The target is molybdopterin-guanine dinucleotide biosynthesis protein B from Rhodospirillales. The site lies mostly toward its C-terminal end, where a short strand, a helix and neighbouring loops offer both hydrophobic side chains and exposed backbone.

Target sequence: MRIIGIVGPSGSGKTSLLKLLIPELARRGLRVATVKHSHHGAQPDGPGDPGFEARAAGAVASLVAGPERWIKVCQESVGDEPSLNDVLARLTGADLVLIEGFKRYPHPKIEVHRPSHGRDPLWPTDASVVAVASDAPSLSGLDRPLLALGDIGAVADFLLTHCGFA

The binder is a nanobody, which starts as: QVKLQQSGGGLVQPGGSLRLSCAASESISSFNAMGWYRQAPGNQRELVATIFSGGTTNYADSVKGRFTISRDNAKNTVYLQMNNLEPGDTAVYYCNLGYTTSRGRYLSYWGQGTQVTVSS

Predicted starting complex, target first:
């Protein structure tokens, strides 16, 4: 199971890139999973839902199984935010994991950078950024591959090569 | 078309060292990313190390501190110095050199592969 991060500031187009990249990677025969670090917590349900009520009552986990999918929610102890390795250990059956967030971890990353947004890029100070996806035709001082955001095939080509699939 | 000729490798005892070479038929200063990959029997190919055009390097966790990627632009050659080799390092090693075209496409080239065997 291989991993790659997608990083960039809020509003840079990370989610839009993922929405295009996942179907393209799937078309190329990869089983893709996603990881997202949320600083607002992970709450897929609410009051009145059976799993929510069970966890509110003290259950350490709940699992709701449906005809097309199932949902497992695990309750962690106070102060025990899971590490990236803990999260990845819960994923099975994927060839590639796309990681949104966890940017302080050393895993390889593609940075989404749009110069018009006025935010500083990460790659000058982060060697784990292995490529930059941008709407700009050039980025001053970039020593890593520059990928066109408008060309999802180019992003996928890089990913397949860098992760060792192609 | 760019051609990559690999050399080095062979059989070594645990704790030993090897240096792999990847000589390009064209200037390596044209490439944005240069890397080494490995594939053990029954496994998928995995990234070992990358060096970028500006000299920044990136390593797989399993080889950090033991392996060093480098290049010599005058010889158009990329190297992998492998120290303190372990039986788990046994694999076919491939170099890959890639660049982004002016249209933003990524193109890359593979070497032929070099066997490294660390006796158990």
């Amino acid at each position: 199971m291989r991993i790659i991060g997608i990083v960039g500031p809020s509003g840079s187009g990370k989610t839009s890139l993922l929405k295009l990249l996942i179907p393209e990677l799937a078309r190329r025969g990869l089983r893709v999973a996603t990881v997202k670090h949320s600083h607002h917590g992970a709450q897929p349900d609410g009051p009145g839902d059976p799993g929510f009520e069970a966890r509110a009552a003290g259950a350490v986990a709940s699992l709701v199984a449906g005809p097309e999918r199932w949902i497992k929610v695990c309750q962690e102890s106070v102060g025990d935010e899971p590490s990236l390795n803990d999260v990845l250990a819960r994923l099975t059956g994927a060839d590639l994991v796309l990681i949104e967030g966890f940017k302080r971890y050393p895993h390889p990353k593609i940075e989404v950078h749009r110069p018009s947004h006025g935010r500083d890029p990460l790659w000058p100070t982060d060697a784990s950024v292995v490529a930059v996806a941008s709407d700009a035709p050039s980025l001053s001082g970039l020593d890593r591959p520059l990928l066109a955001l408008g060309d999802i095939g180019a992003v996928a080509d890089f990913l397949l090569t860098h992760c060792g699939f192609a | 078309q760019v051609k990559l000729q690999q050399s080095g490798g062979g059989l070594v005892q645990p704790g030993g060292s090897l240096r792999l070479s990847c000589a390009a038929s064209e200037s390596i200063s044209s490439f944005n990313a240069m890397g080494w990959y490995r594939q053990a029997p029954g496994n998928q190919r995995e990234l070992v190390a990358t060096i970028f055009s500006g000299g920044t390097t990136n390593y797989a966790d399993s080889v950090k501190g033991r392996f060093t990627i480098s290049r010599d632009n005058a010889k158009n050659t990329v190297y992998l110095q492998m120290n303190n080799l372990e039986p788990g390092d046994t694999a076919v090693y491939y170099c890959n050199l890639g660049y982004t075209t002016s249209r933003g496409r990524y193109l890359s080239y593979w070497g032929q592969g070099t066997q490294v065997t660390v006796s158990s």

Numbering runs sequentially along each chain, without an antibody scheme. All structures and effects on binding here are computed rather than measured.

At the start, the binder's N32 and A33 in CDR1 rest on target P145. In CDR2, F52 covers target V130 and D143 through P145, while in CDR3, Y106 lies against target P145, F158 and T161. Framework residues Y37, L47 and W110 meet the end of the target's helix and its tail.

What happens when the binder takes T50V+T100Y+G104W?

Prediction: The variant scores far below the start, which stays. In CDR3, T100 hydrogen-bonds to the backbone of target L146, and G104 skims the same strand, while CDR2's T50 grazes target H162. Large rings may crowd the strand, but the variant has no reliable pose in which to check this.

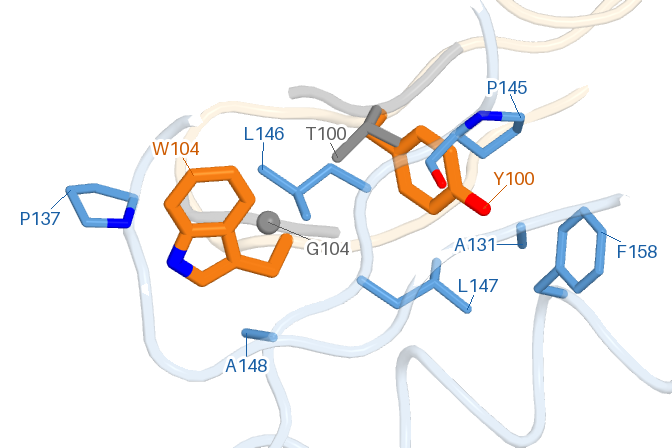
T100Y and G104W are overlaid on the earlier pose near target L146 and A148, with old side chains gray, new ones orange and target residues blue. Each close-up shows one of several predicted models, with close polar atoms joined by dashes; a bond that most other predictions lack is treated as absent in the text.

How does the more conservative T50S+F52W+S108T fare?

Prediction: It scores below the start and is dropped. Binder W52 keeps most of the phenylalanine's partners but loses target P145, and S50 has no lasting contact. Although T108 in CDR3 settles against target T161, the framework loses hydrogen bonds to target H162 and R2, suggesting a poorer overall fit.

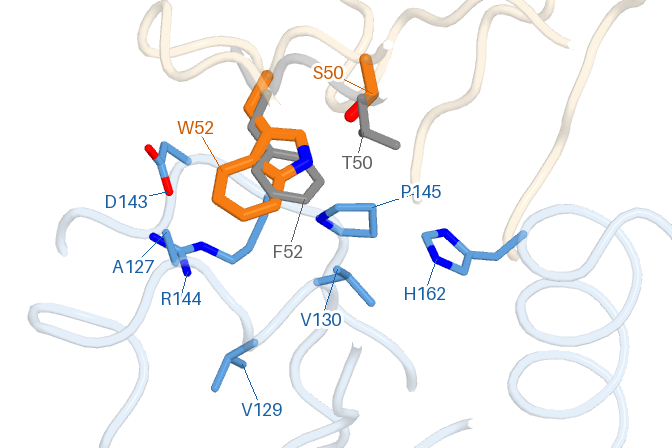
F52W and T50S appear with target V130, P145 and H162.

What about G54T+T56N, both in CDR2?

Prediction: The pair scores below the start, which remains the best design so far. Binder T54 gains a hydrogen bond to target D143, and N56 preserves the threonine's bond to it. However, position 56 leaves target A127, binder F52 leaves target P145, and binder Y37 loses its bond to target H162. The added polar contact apparently cannot repay those losses.

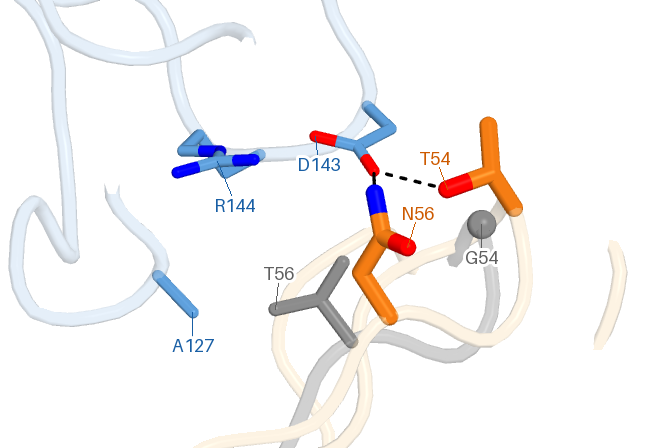
T56N and G54T are shown beside target A127, D143 and R144.

Where does T56L+T100S+S102T land?

Prediction: This step scores above the start and is carried forward. Binder L56 trades the hydrogen bond to target D143 for packing against target A127 and R144, whose aliphatic stem can suit leucine. In CDR3, the smaller S100 still bonds to target L146 and also meets P145, while T102 brushes target P137. Binder G104 gains a backbone hydrogen bond with target A148, though binder Q44 leaves target R2. A closer fit along the strand may explain the gain, but no single change can claim it.

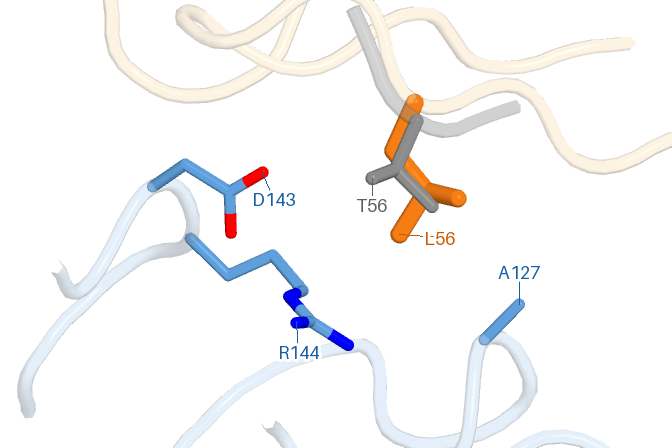
T56L is shown with target A127, D143 and R144.

From there, what does S100G+G104N+Y106I do to CDR3?

Prediction: Scoring far below the best design so far, it is discarded. No dependable pose emerges. Binder S100 and G104 normally hold the target's strand, and Y106 spans from target P145 and L147 to the helix, so a looser loop without that ring may lose its footing.

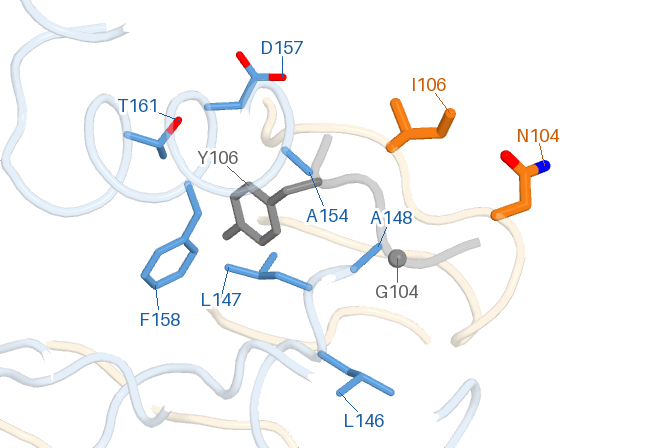
Y106I and G104N are overlaid on the earlier pose near target L147, A148 and F158.

Suppose the changes are F52L+N58F+Y106F instead?

Prediction: The result scores far below the best design so far and cannot be placed with confidence. The binder loses the ring at 52, the CDR2 amide at 58 that bonds to target A127's backbone, and the hydroxyl at 106. Any of these could matter.

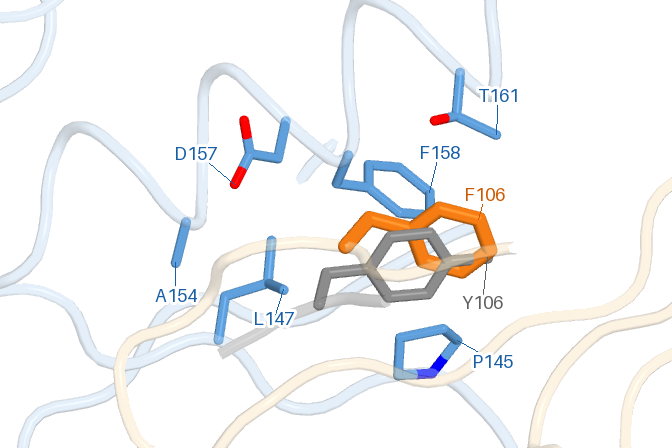
Y106F is laid onto the earlier pose beside target D157, F158 and T161.

What follows from N32F+T50H+Y106M?

Prediction: This combination scores far below the best design so far. The binder is modelled in a different pose, with F32 on target L88, M106 on target M1 and L88, and H50 on the target's own Y105 and P106. Binder positions 32 and 106 both abandon target P145, so the new contacts seem a poor exchange.

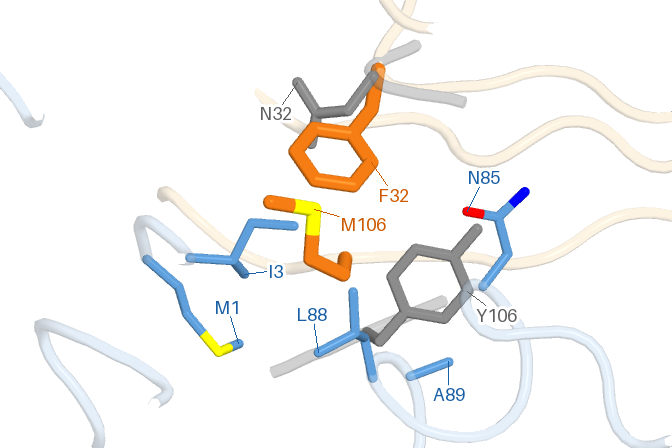
Y106M and N32F appear near target M1 and L88, with the earlier binder laid onto the variant's pose.

How about G54P+N58L+R105N?

Prediction: It scores far below the best design so far, with no trustworthy pose. Proline may constrain the CDR2 turn beside target D143, and leucine cannot reproduce the side-chain bond to target A127. CDR3 also loses a positive charge near target D151.

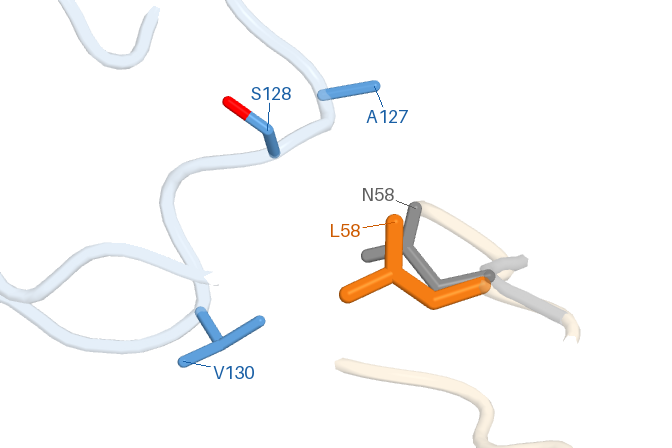
N58L is overlaid on the earlier pose near target A127, S128 and V130.

What comes of R103S+L107K, which moves a positive charge along CDR3?

Prediction: The pair scores above the best design so far and replaces it. Binder position 103 only grazes target A148 before and after, and 107 has no persistent contact. The gains appear elsewhere: binder R105 forms a salt bridge with target D151, and binder N32 reaches target R144. The effect is probably indirect, perhaps through the loop's shape.

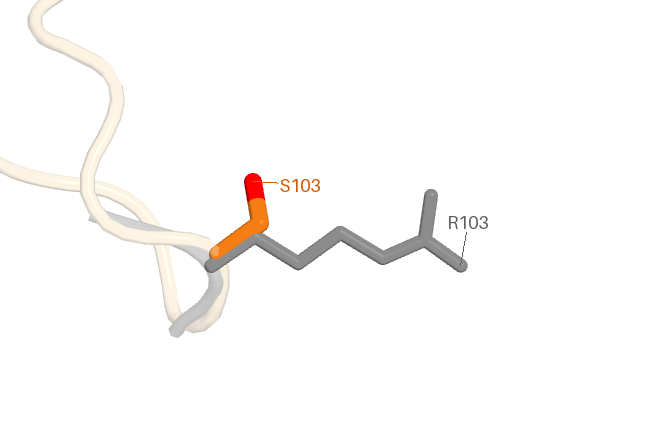
R103S is shown with no target residue close enough to draw.

With that design in hand, what does N32S+G54Y+G104A give?

Prediction: The variant scores far below it and is set aside, its placement uncertain. Serine shortens the binder side chain lying on target R144 and P145, and tyrosine adds bulk near target D143. Even a methyl group at binder position 104 might disturb the backbone pairing with target A148.

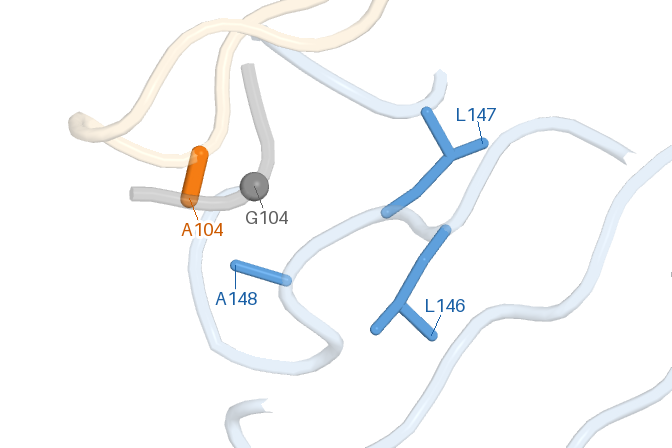
G104A is laid onto the earlier pose beside target L146, L147 and A148.

And F52K+G104T+S108K?

Prediction: This step scores far below the best design so far and yields no convincing pose. Lysine puts a charge where the binder's ring covers target V130, R144 and P145, plausibly a poor match for a partly hydrophobic, partly positive patch. Branching beside target A148, or the other lysine near target T161, may contribute.

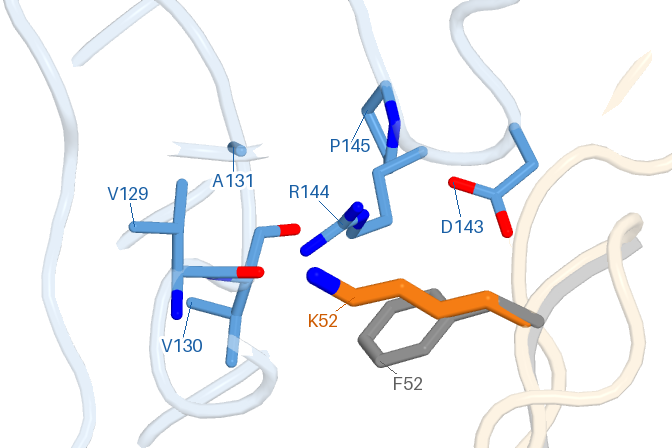
F52K is overlaid on the earlier pose among target V130, R144 and P145.

How does the binder respond to N32E+F52I+S53V?

Prediction: It scores far below the best design so far, and its pose is unresolved. Binder S53 grips the backbone of target D143 through its own backbone and its hydroxyl, which valine lacks. Isoleucine offers no flat ring, and glutamate brings a charge beside target P145, so several features may suffer together.

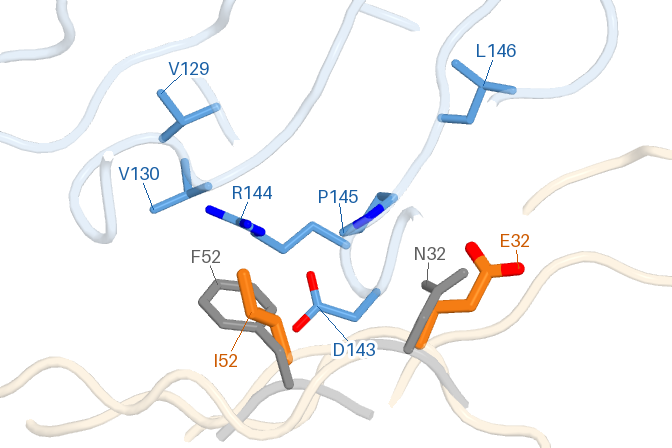
F52I and N32E are laid onto the earlier pose near target V130, R144 and P145.

What if the step is F52Y+N58R+Y106I?

Prediction: The design scores far below the best so far and has no reliable pose. Binder position 52 stays aromatic but gains a hydroxyl, and a long cation replaces N58, by now only lightly touching target A127 and V130. The binder also loses Y106's ring, so tyrosine at 52 cannot be judged alone.

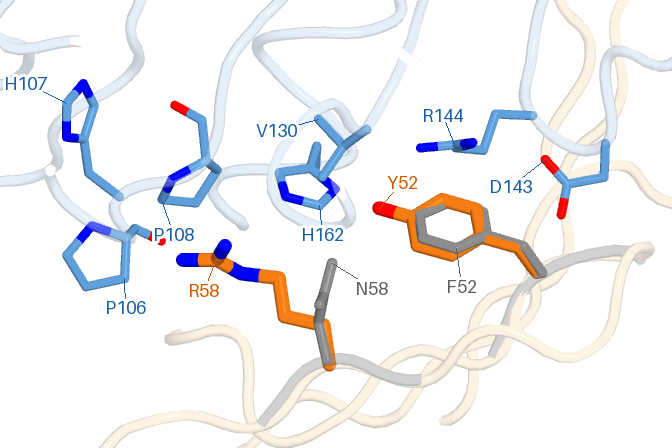
F52Y and N58R are overlaid on the earlier pose near target V130, R144 and H162.

Where does S30R+M34V+L56T leave the design?

Prediction: It scores above the best design so far, and all three changes are kept. Neither CDR1 position touches the target steadily, before or after, and the restored T56 merely brushes target A127 and D143. Binder N32 gains a hydrogen bond to target R144's backbone, binder R45 meets target G164, and binder F52 shifts from target P145 to D143. CDR1 may settle differently, but the changed residues' own contacts do not explain the gain.

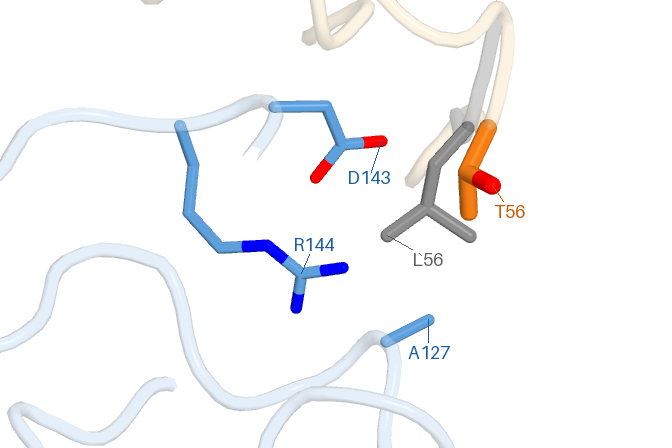
L56T is shown beside target A127, D143 and R144.

What is the effect of S53N+G54L+N96V?

Prediction: Together they score far below the best design so far, leaving no dependable pose. Larger side chains at binder positions 53 and 54 may disrupt the turn against target D143. N96 in CDR3 hardly meets target T161, so its part is unclear.

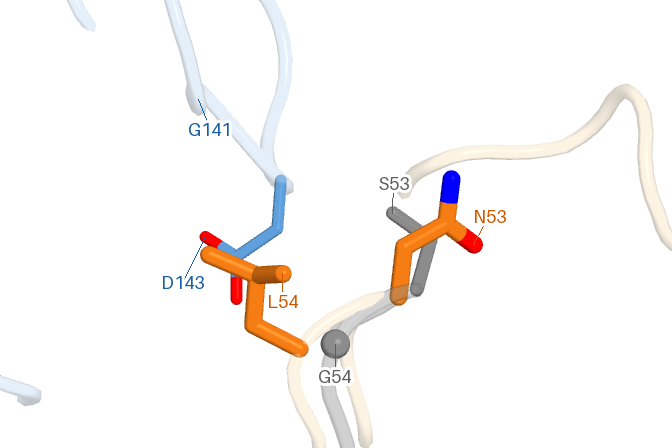
S53N and G54L are laid onto the earlier pose near target G141 and D143.

How does G54S+T102L+G104A compare?

Prediction: It scores far below the best design so far, which stands. The variant cannot be placed reliably. Small additions to the binder's glycines beside target D143 and A148 may restrict the loops, although leucine near target P137 could share the blame.

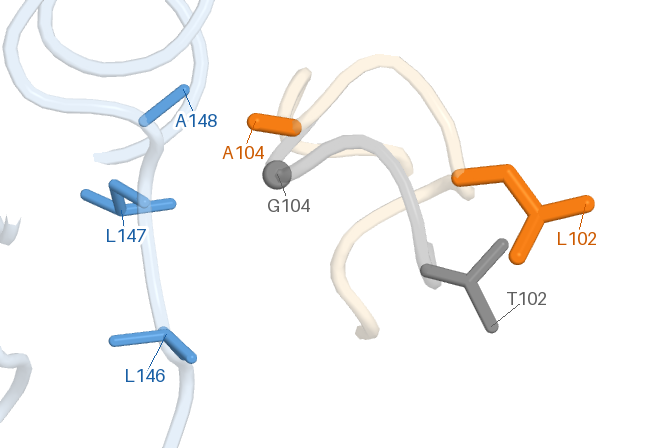
G104A and T102L are overlaid on the earlier pose beside target L146, L147 and A148.

The best design overall carries S30R+M34V+T100S+S102T+R103S+L107K. It scores far above the start, with a confidently predicted interface.

Final sequence: QVKLQQSGGGLVQPGGSLRLSCAASESISRFNAVGWYRQAPGNQRELVATIFSGGTTNYADSVKGRFTISRDNAKNTVYLQMNNLEPGDTAVYYCNLGYSTTSGRYKSYWGQGTQVTVSS

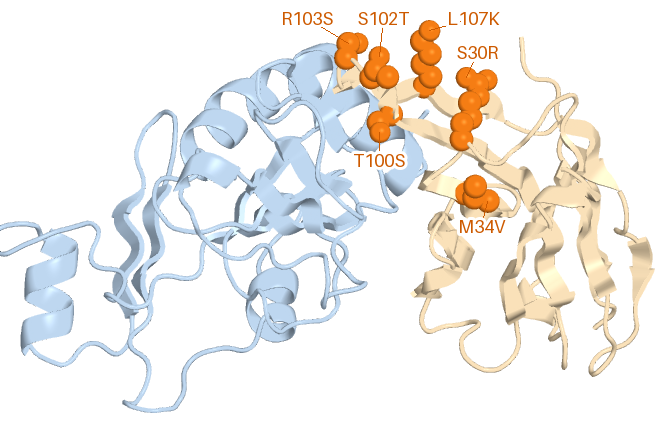
The final complex shows the target in pale blue and the binder in pale orange, with side chains that differ from the start as orange spheres.

What, then, does this target want? The predictions favor aromatic packing surrounded by hydrogen bonds to its backbone. Binder F52 covers target A127, V130, D143 and R144, while binder Y106 spans target P145, L147 and the helix. Small polar side chains at binder N32, S53, N58 and S100 bond to the backbone of target R144, D143, A127 and L146, respectively. Binder G104 pairs with target A148, and the positive R105 complements target D151. The framework's Y37, R45, L47 and W110 complete the interface, though they are never varied.

The predictions disfavor adding side chains at binder G54 or G104, or replacing N32, F52, S53, N58 or Y106, with the caution that these changes always come in combinations. They favor keeping that core and adjusting nearby loop positions, where a residue with little contact of its own may help its neighbours fit.